Scientist: The target is acylphosphatase from Vibrio, with the sequence MNSIRSKFVVFGKVQGVGFRYHTRSFAVKLRIRGYAKNLIDGSVEVLTIASKENTSQIRDWLNIGPERAVVESVVLLEEKELIEESSVEGLELFTIL

The starting nanobody is QVQLVESGGGLVQAGGSLRLSCAASGRINDNGAMGWFRQAPGKERESVAAIFLRGNLTHYADSVKGRFTISRDNSKNTVYLQMNSLKPEDTAVYYCAANRNGKSLLEESFDYWGQGTQVTVSS

This is the structural model for those sequences.
């Protein structure tokens, strides 16, 4: 199975509400690599490297967010299927930027 | 349906500027997006810039950041692409595109497309 690299931007009340930290928590459970990064315009950029199924699951979660967040929109900005097999033993990094 | 008409293309010397316009006939949902794609000969069409109609938030391809600016007329039916510091690599047919749901900027998510306008940047 190939991994998919996806970049999302999340609009709404999504900074200062624990969004990036809860996104990391979700990602770690599914061994999703990537990052969550606050942008200057108040949105959060989320990059994921995961199977198609896990990408769909985290995207669904991003549309909900943690209790204190108000997610208005999740936009898929870029998507690329990775040719390399990305199965990695052990824990994979998802970082907060 | 929505029709999109581009204008403002042409020939310009490297380092020059052009402003593209895209007029929409009909309504695009407030949750939608409008944007610009370009296709150079022999290459795949690529996203250039987009503006999300709710909030007028913008997104740019890395290759054009700092040089191109997308904007929208507040009367809502026209989107502009200001292209500064043009390079020969910017030579392409530029397409205006729109989608109604604003959930993706991937080419396949865009429902409406203009016919394209040629931009040629000479050395």
């Amino acid at each position: 199975m190939n991994s998919i690299r996806s970049k999302f931007v999340v609009f709404g009340k999504v900074q200062g509400v624990g969004f990036r930290y809860h996104t990391r928590s979700f990602a770690v459970k599914l061994r999703i690599r990537g990052y969550a990064k606050n942008l200057i315009d108040g949105s959060v950029e989320v990059l994921t490297i995961a199977s198609k199924e896990n990408t769909s699951q985290i995207r669904d979660w991003l549309n909900i967010g943690p209790e204190r967040a108000v997610v208005e929109s999740v936009v898929l900005l870029e998507e690329k299927e990775l040719i390399e097999e990305s199965s990695v033993e052990g824990l994979e990094l998802f970082t907060i930027l | 349906q929505v029709q999109l008409v581009e204008s403002g293309g042409g020939l310009v010397q490297a380092g020059g500027s052009l402003r593209l316009s895209c007029a929409a006939s009909g309504r695009i949902n407030d949750n939608g997006a409008m944007g610009w794609f370009r296709q150079a000969p022999g290459k795949e069409r690529e996203s250039v810039a987009a503006i999300f109609l709710r909030g007028n938030l913008t997104h740019y391809a890395d290759s054009v950041k700092g040089r191109f600016t997308i904007s929208r007329d507040n009367s809502k039916n026209t989107v502009y692409l200001q292209m500064n510091s043009l390079k020969p690599e910017d030579t392409a047919v530029y397409y205006c595109a729109a989608n109604r749901n604003g959930k993706s900027l991937l080419e396949e998510s865009f429902d409406y497309w203009g016919q394209g306008t040629q931009v040629t940047v000479s050395s």

Colleague: All structures and binding outcomes here are predictions, with no experiments behind them.

Scientist: What does H59M do in the binder's CDR2, numbering sequentially along each chain?

Colleague: It gives a much poorer predicted binder. His59 rests against the target's Leu77, which methionine only grazes. The binder's Leu57 picks up Leu77 and its Arg54 forms a salt bridge with the target's Glu72, but these gains do not compensate. The flat, polar ring may fit here better than a flexible chain, though one weakened contact hardly explains so large a drop. His59 stays.

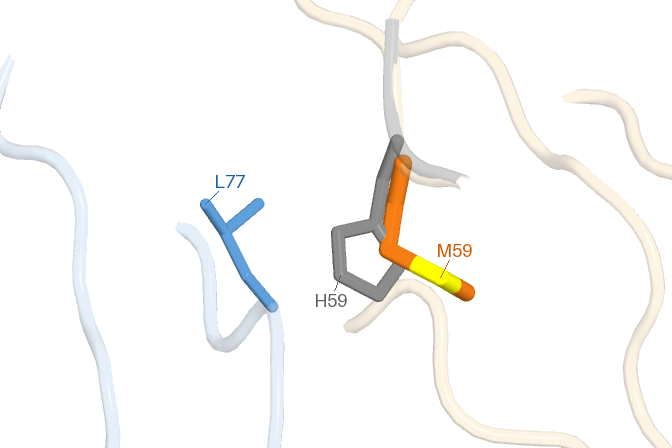
H59M beside the target's Leu77, with the old binder laid onto the new pose, the old side chain gray, the new one orange and target residues blue. Here and below, any dashes link polar atoms that lie close in one sampled model; the description keeps to bonds found in a majority of the models.

Scientist: What about G102W, in CDR3?

Colleague: That design is expected to be a weaker binder than the baseline, our best design so far. Gly102 just brushes the target's Ser73 and Val75, whereas tryptophan lies against Ser73. A small polar serine offers little to a big ring, and the bulk may disturb the loop. Glycine remains.

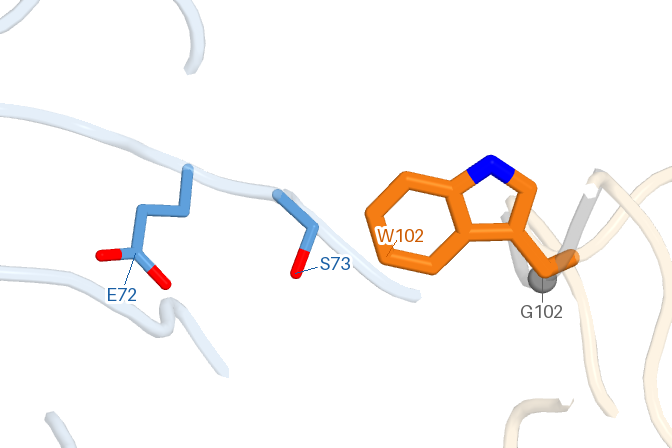
G102W with the target's Glu72 and Ser73.

Scientist: And G55Y, back in CDR2?

Colleague: This is a better predicted binder, and it becomes the baseline. Gly55 has no lasting contact with the target, but tyrosine lays its ring against the target's Phe11 and hydrogen-bonds to Glu72. Nearby, the binder's Phe52 reaches Ser73, Leu57 reaches Val75 and Arg54 pairs with Glu72, while His59 loses Leu77. Covering more of the exposed Phe11 probably helps, as may the adjustments around it.

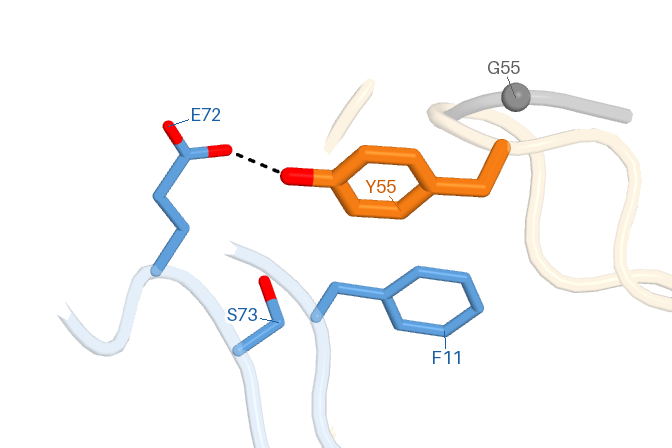
G55Y with the target's Phe11, Glu72 and Ser73, the old binder laid onto the new pose.

Scientist: How does Y55P compare with that?

Colleague: We expect a weaker binder. Proline keeps neither the Phe11 contact nor the bond to Glu72. The binder's Phe52 also leaves the target's Ser73, and Leu57 leaves Val9 and Val75, although His59 regains Leu77. Proline's ring folds back onto its own backbone and seems too short to reach across, so Tyr55 is retained.

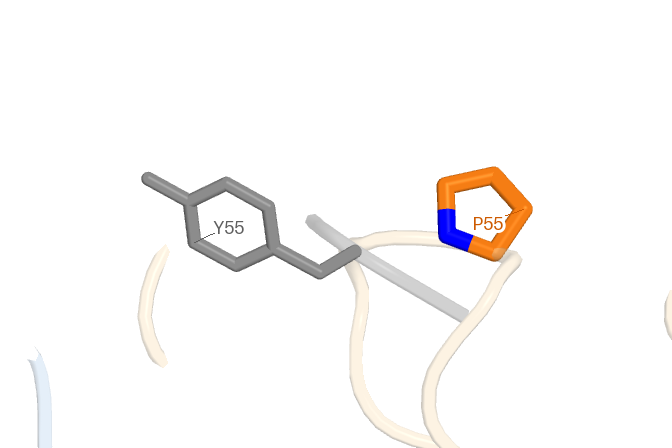
Y55P, the old binder laid onto the new pose, with no target residue close enough to draw.

Scientist: What happens with L57F, further along that loop?

Colleague: The result is expected to be a stronger binder. Leu57 touches the target's Val9, Phe11, Val75 and Leu77. Phenylalanine trades Val75 for Leu39 and keeps the rest. The binder's His59 returns to Leu77, while its Ser104 slips away from Leu76. These target residues form a hydrophobic patch on neighboring strands, which a broad ring plausibly covers better than leucine does. Phe57 joins Tyr55 in the baseline.

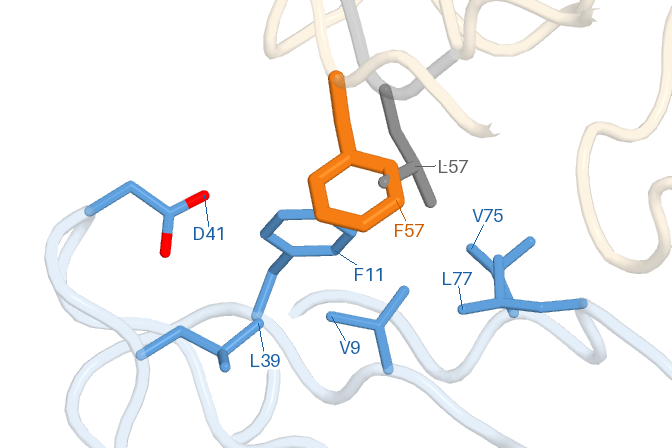
L57F among the target's Val9, Phe11, Leu39, Asp41, Val75 and Leu77.

Scientist: What does G102A do?

Colleague: It is neither a better nor a poorer predicted binder. Glycine and alanine both only skim the target's Val75, so the extra methyl appears to be tolerated without finding anything useful to touch. We keep Gly102.

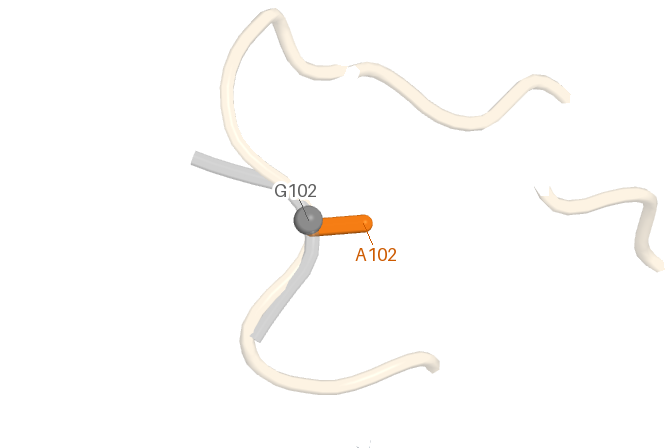
G102A, with no target residue near enough to be shown.

Scientist: And if the substitution is Y55S?

Colleague: Then we have a far poorer predicted binder. Serine hardly reaches the target's Phe11, and the hydrogen bond to Glu72 disappears. The loss spreads: the binder's Phe52 comes off Phe11 and Ser73, and Leu105 comes off Val75. A hydroxyl on a short side chain apparently cannot stand in for the ring, which may also steady its neighbors. Tyr55 stays.

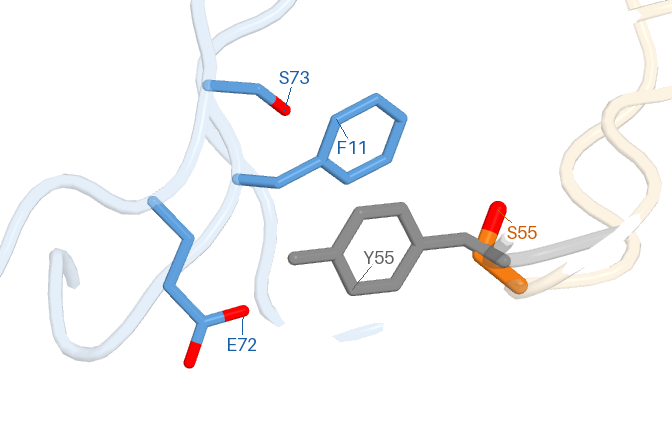
Y55S with the target's Phe11, Glu72 and Ser73.

Scientist: How does F57Y fare?

Colleague: It is a comparable predicted binder, so the baseline keeps Phe57. Tyrosine still covers the target's Val9, Phe11 and Leu77, but gives up Leu39. That suggests the aromatic ring matters more than the particular contact with Leu39, and the added hydroxyl brings no evident benefit.

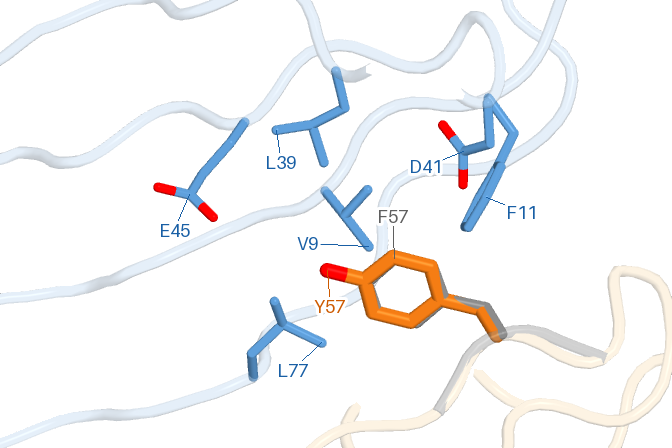
F57Y among the target's Val9, Phe11, Leu39, Asp41, Glu45 and Leu77.

Scientist: What about S104F, in CDR3?

Colleague: A poorer predicted binder comes out of that trial. Ser104 lightly touches the target's Val75 and Leu76. Phenylalanine presses against Leu76 and the helix residue Arg59, while the binder's Phe52 loses Ser73. The new contacts do not explain the decline, but a ring here may crowd the place where CDR3 meets the target's strand. Serine is kept.

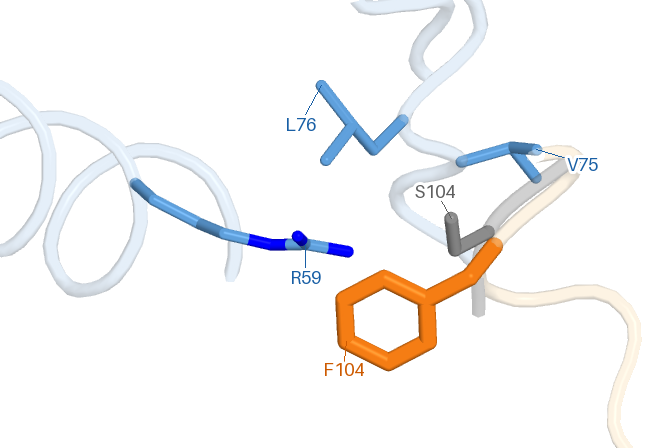
S104F with the target's Arg59, Val75 and Leu76.

Scientist: Does R54K, in CDR2, change anything?

Colleague: It is expected to be about as strong a binder as the baseline. Arg54 makes a salt bridge with the target's Glu72, whereas lysine keeps the positive charge but scarcely reaches it. The bridge therefore seems to contribute little, perhaps because water competes well for surface charges. Arg54 remains.

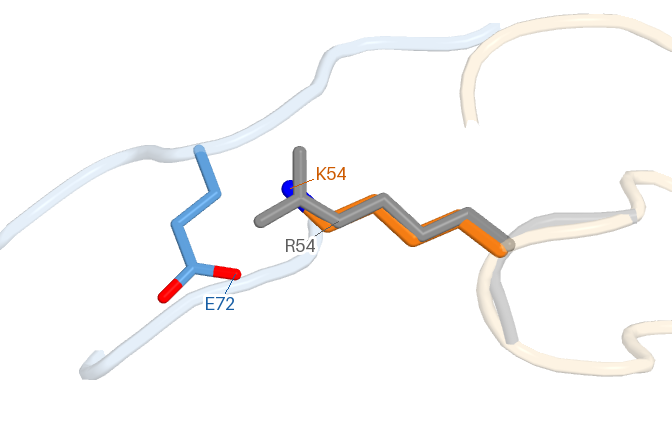
R54K near the target's Glu72.

Scientist: And G102S?

Colleague: That makes an equivalent predicted binder, and it is not carried forward. Serine lacks even glycine's faint contact with the target's Val75, and the binder's Phe52 loses Ser73 without apparent cost. Taken with alanine and tryptophan, this suggests that position 102 accepts small residues but not great bulk.

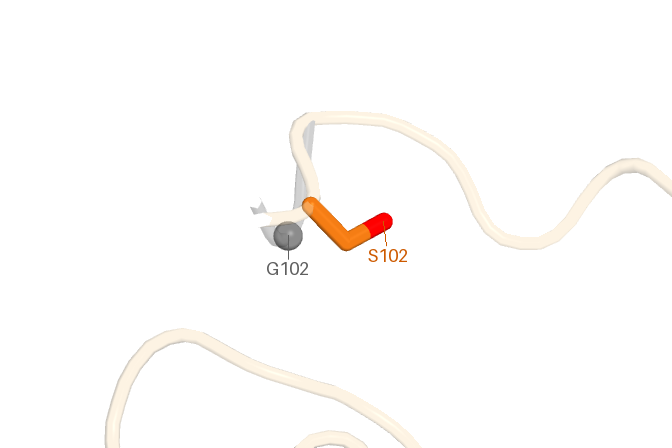
G102S, with no target residue within drawing distance.

Scientist: What happens when Y55F removes the hydroxyl?

Colleague: We expect a binder of much the same strength. Phenylalanine stays against the target's Phe11 and still touches Glu72, though it cannot form tyrosine's hydrogen bond. Since glycine, proline and serine each do worse than tyrosine, the ring looks like the important part and the hydrogen bond looks dispensable. The baseline retains Tyr55.

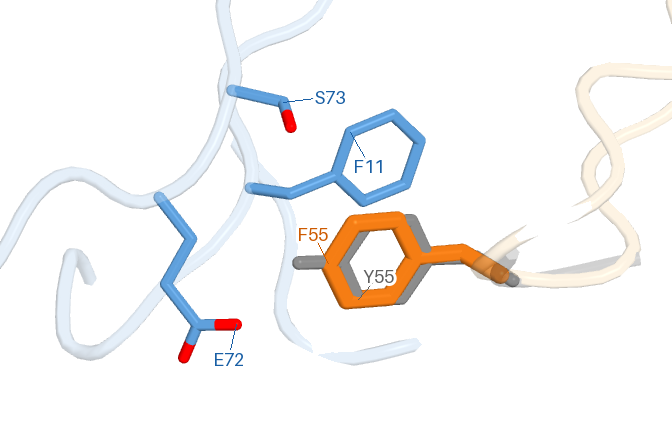
Y55F with the target's Phe11, Glu72 and Ser73.

Scientist: How about S104Y?

Colleague: This one is expected to be a weaker binder. Like phenylalanine, tyrosine replaces serine's light touch on the target's Val75 and Leu76 with fuller contact on Arg59 and Leu76, and the binder's Phe52 again leaves Ser73. Two rings with the same result point to bulk as the likely problem, so Ser104 stays.

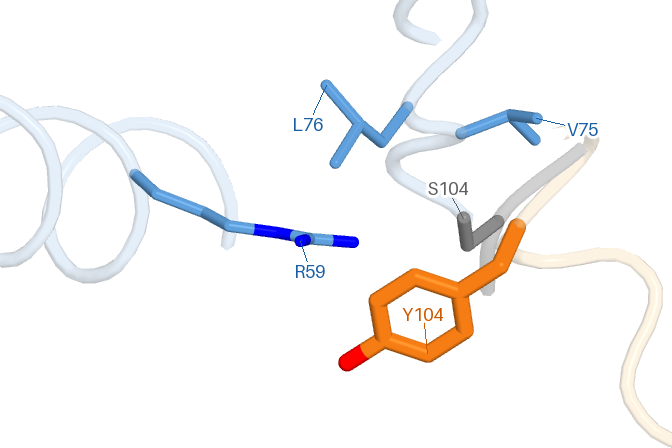
S104Y with the target's Arg59, Val75 and Leu76.

Scientist: What does L105M do, one residue along?

Colleague: It leaves us with a similar predicted binder. Leu105 lies against the target's Val75 and Leu77, and its backbone hydrogen-bonds to the backbone of Leu76. Methionine loses Val75 but preserves Leu77 and the backbone bond, which may be all this position needs. Leucine is retained.

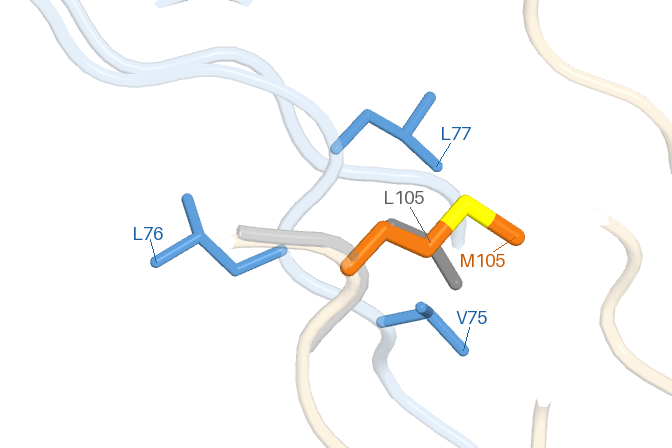
L105M with the target's Val75, Leu76 and Leu77.

Scientist: And L105D, which puts a charge there?

Colleague: It too is expected to be about as strong a binder, and is not adopted. Aspartate loses the target's Val75 but keeps Leu77 and the backbone bond to Leu76. Around it, the binder's Phe52 moves from Phe11 and Ser73 to Leu77, Tyr55 reaches Ser73, and Ser104 hydrogen-bonds to the Leu76 backbone. Those shifts may offset some cost, but tolerance of a charge suggests the main chain matters more here than the side chain.

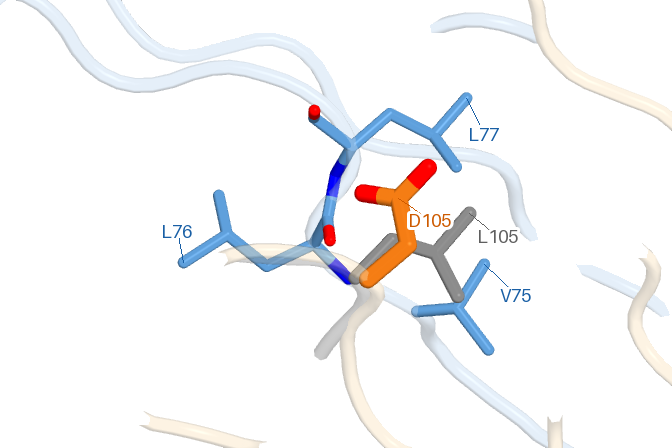
L105D with the target's Val75, Leu76 and Leu77.

Scientist: What comes of K103V, in the same loop?

Colleague: The design is no better and no poorer as a predicted binder. Lys103 uses its backbone to hydrogen-bond to the target's Arg59 and to the backbone of Leu76, and valine makes both bonds too. Neither requires a long, charged side chain, which probably explains the tolerance. We stay with Lys103.

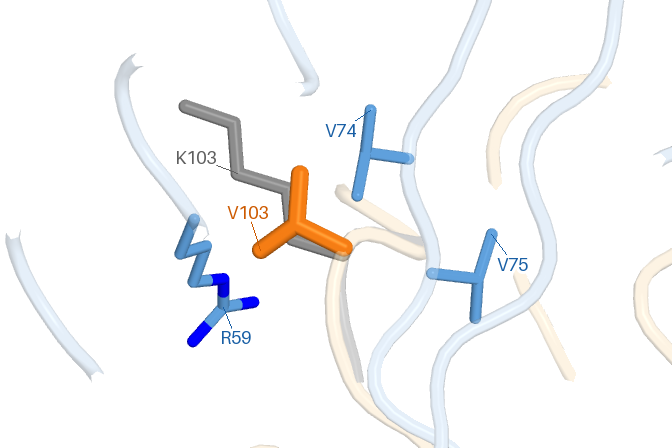
K103V with the target's Arg59, Val74 and Val75.

Scientist: How does L106F turn out?

Colleague: It is expected to be a much weaker binder. Leu106 nestles against the target's Leu76, Glu78 and Glu79. Phenylalanine is larger, yet it only grazes Leu76 and Glu79 and loses Glu78. Both side chains are hydrophobic, so shape is the likely issue: branched leucine seems to fit where a rigid, flat ring cannot settle. Leu106 is kept.

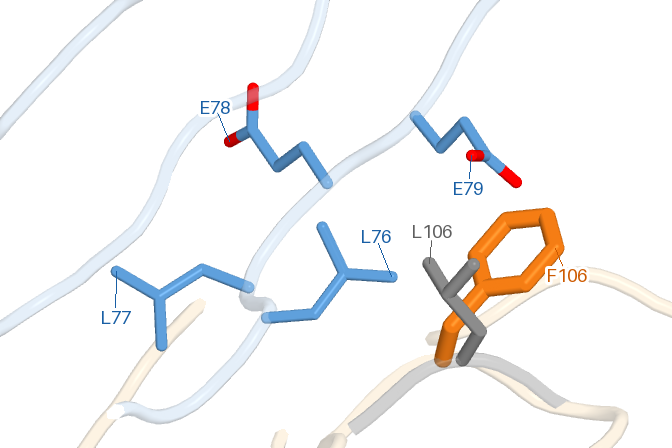
L106F with the target's Leu76, Leu77, Glu78 and Glu79.

Scientist: What about L105I?

Colleague: As a predicted binder, it is level with the baseline. Isoleucine gives up leucine's contact with the target's Val75, and holds on to Leu77 and the backbone bond with Leu76. Methionine and aspartate do the same, so the Val75 contact appears optional. Leu105 remains.

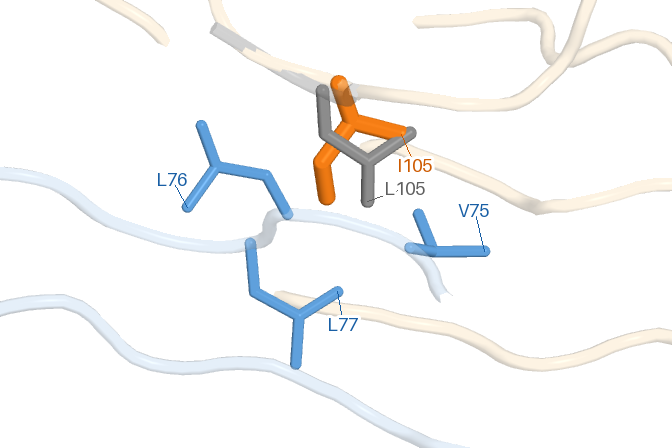
L105I with the target's Val75, Leu76 and Leu77.

Scientist: And F52I, in CDR2?

Colleague: That gives a better predicted binder, which becomes the baseline. Phe52 touches the target's Phe11, Ser73 and Val75. Isoleucine keeps the two hydrophobic partners, and the binder's Tyr55 takes over Ser73. The contacts change too little to explain the gain fully, but a compact side chain may let the rings at positions 55 and 57 sit more comfortably.

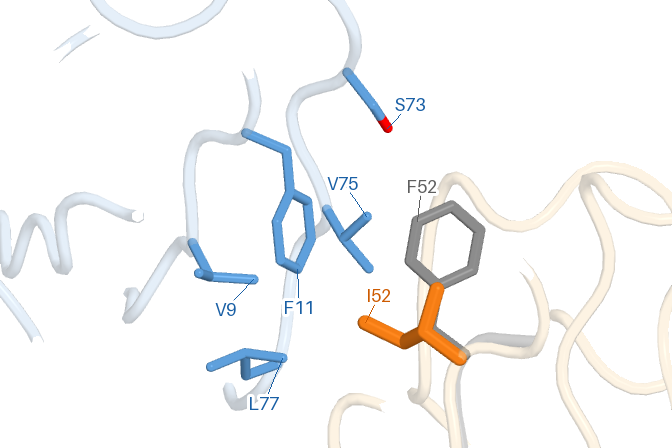
F52I among the target's Val9, Phe11, Ser73, Val75 and Leu77.

Scientist: Which design is best overall?

Colleague: The one carrying F52I+G55Y+L57F. It is a far better predicted binder than the starting nanobody, and its interface is modelled with confidence. Its sequence is QVQLVESGGGLVQAGGSLRLSCAASGRINDNGAMGWFRQAPGKERESVAAIILRYNFTHYADSVKGRFTISRDNSKNTVYLQMNSLKPEDTAVYYCAANRNGKSLLEESFDYWGQGTQVTVSS

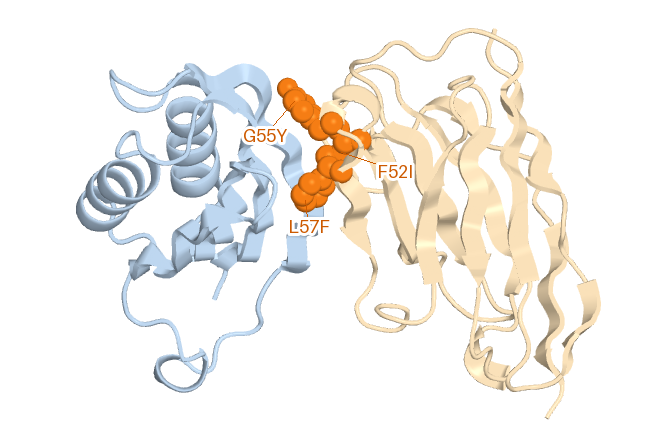
The whole final complex, with the target pale blue, the binder pale orange and the side chains that differ from the start as orange spheres.

Scientist: So what does this target want from a binder?

Colleague: The predictions favor close cover of the hydrophobic patch formed by its Val9, Phe11, Leu39, Val75 and Leu77. In CDR2, that means compact isoleucine at position 52 and aromatic rings at 55 and 57, where phenylalanine and tyrosine do about equally well. They also favor histidine over methionine at binder position 59. In the final model, that histidine touches the target's Leu77 and hydrogen-bonds to Glu78. The salt bridge and hydrogen bond to the target's Glu72 each seem expendable.

In CDR3, positions 103 and 105 hold the target's Leu76 through backbone bonds, with 103 also bonding to the target's Arg59, and both tolerate varied side chains. Position 106 is more selective, preferring leucine to phenylalanine against the target's Leu76, Glu78 and Glu79. The binder's Glu108 sits near the like-charged Glu79, a possible repulsion that no trial tests. The predictions argue against short side chains at 55 and against aromatic bulk at 102, 104 and 106, so rings are best placed where the target offers a broad hydrophobic surface to lie on.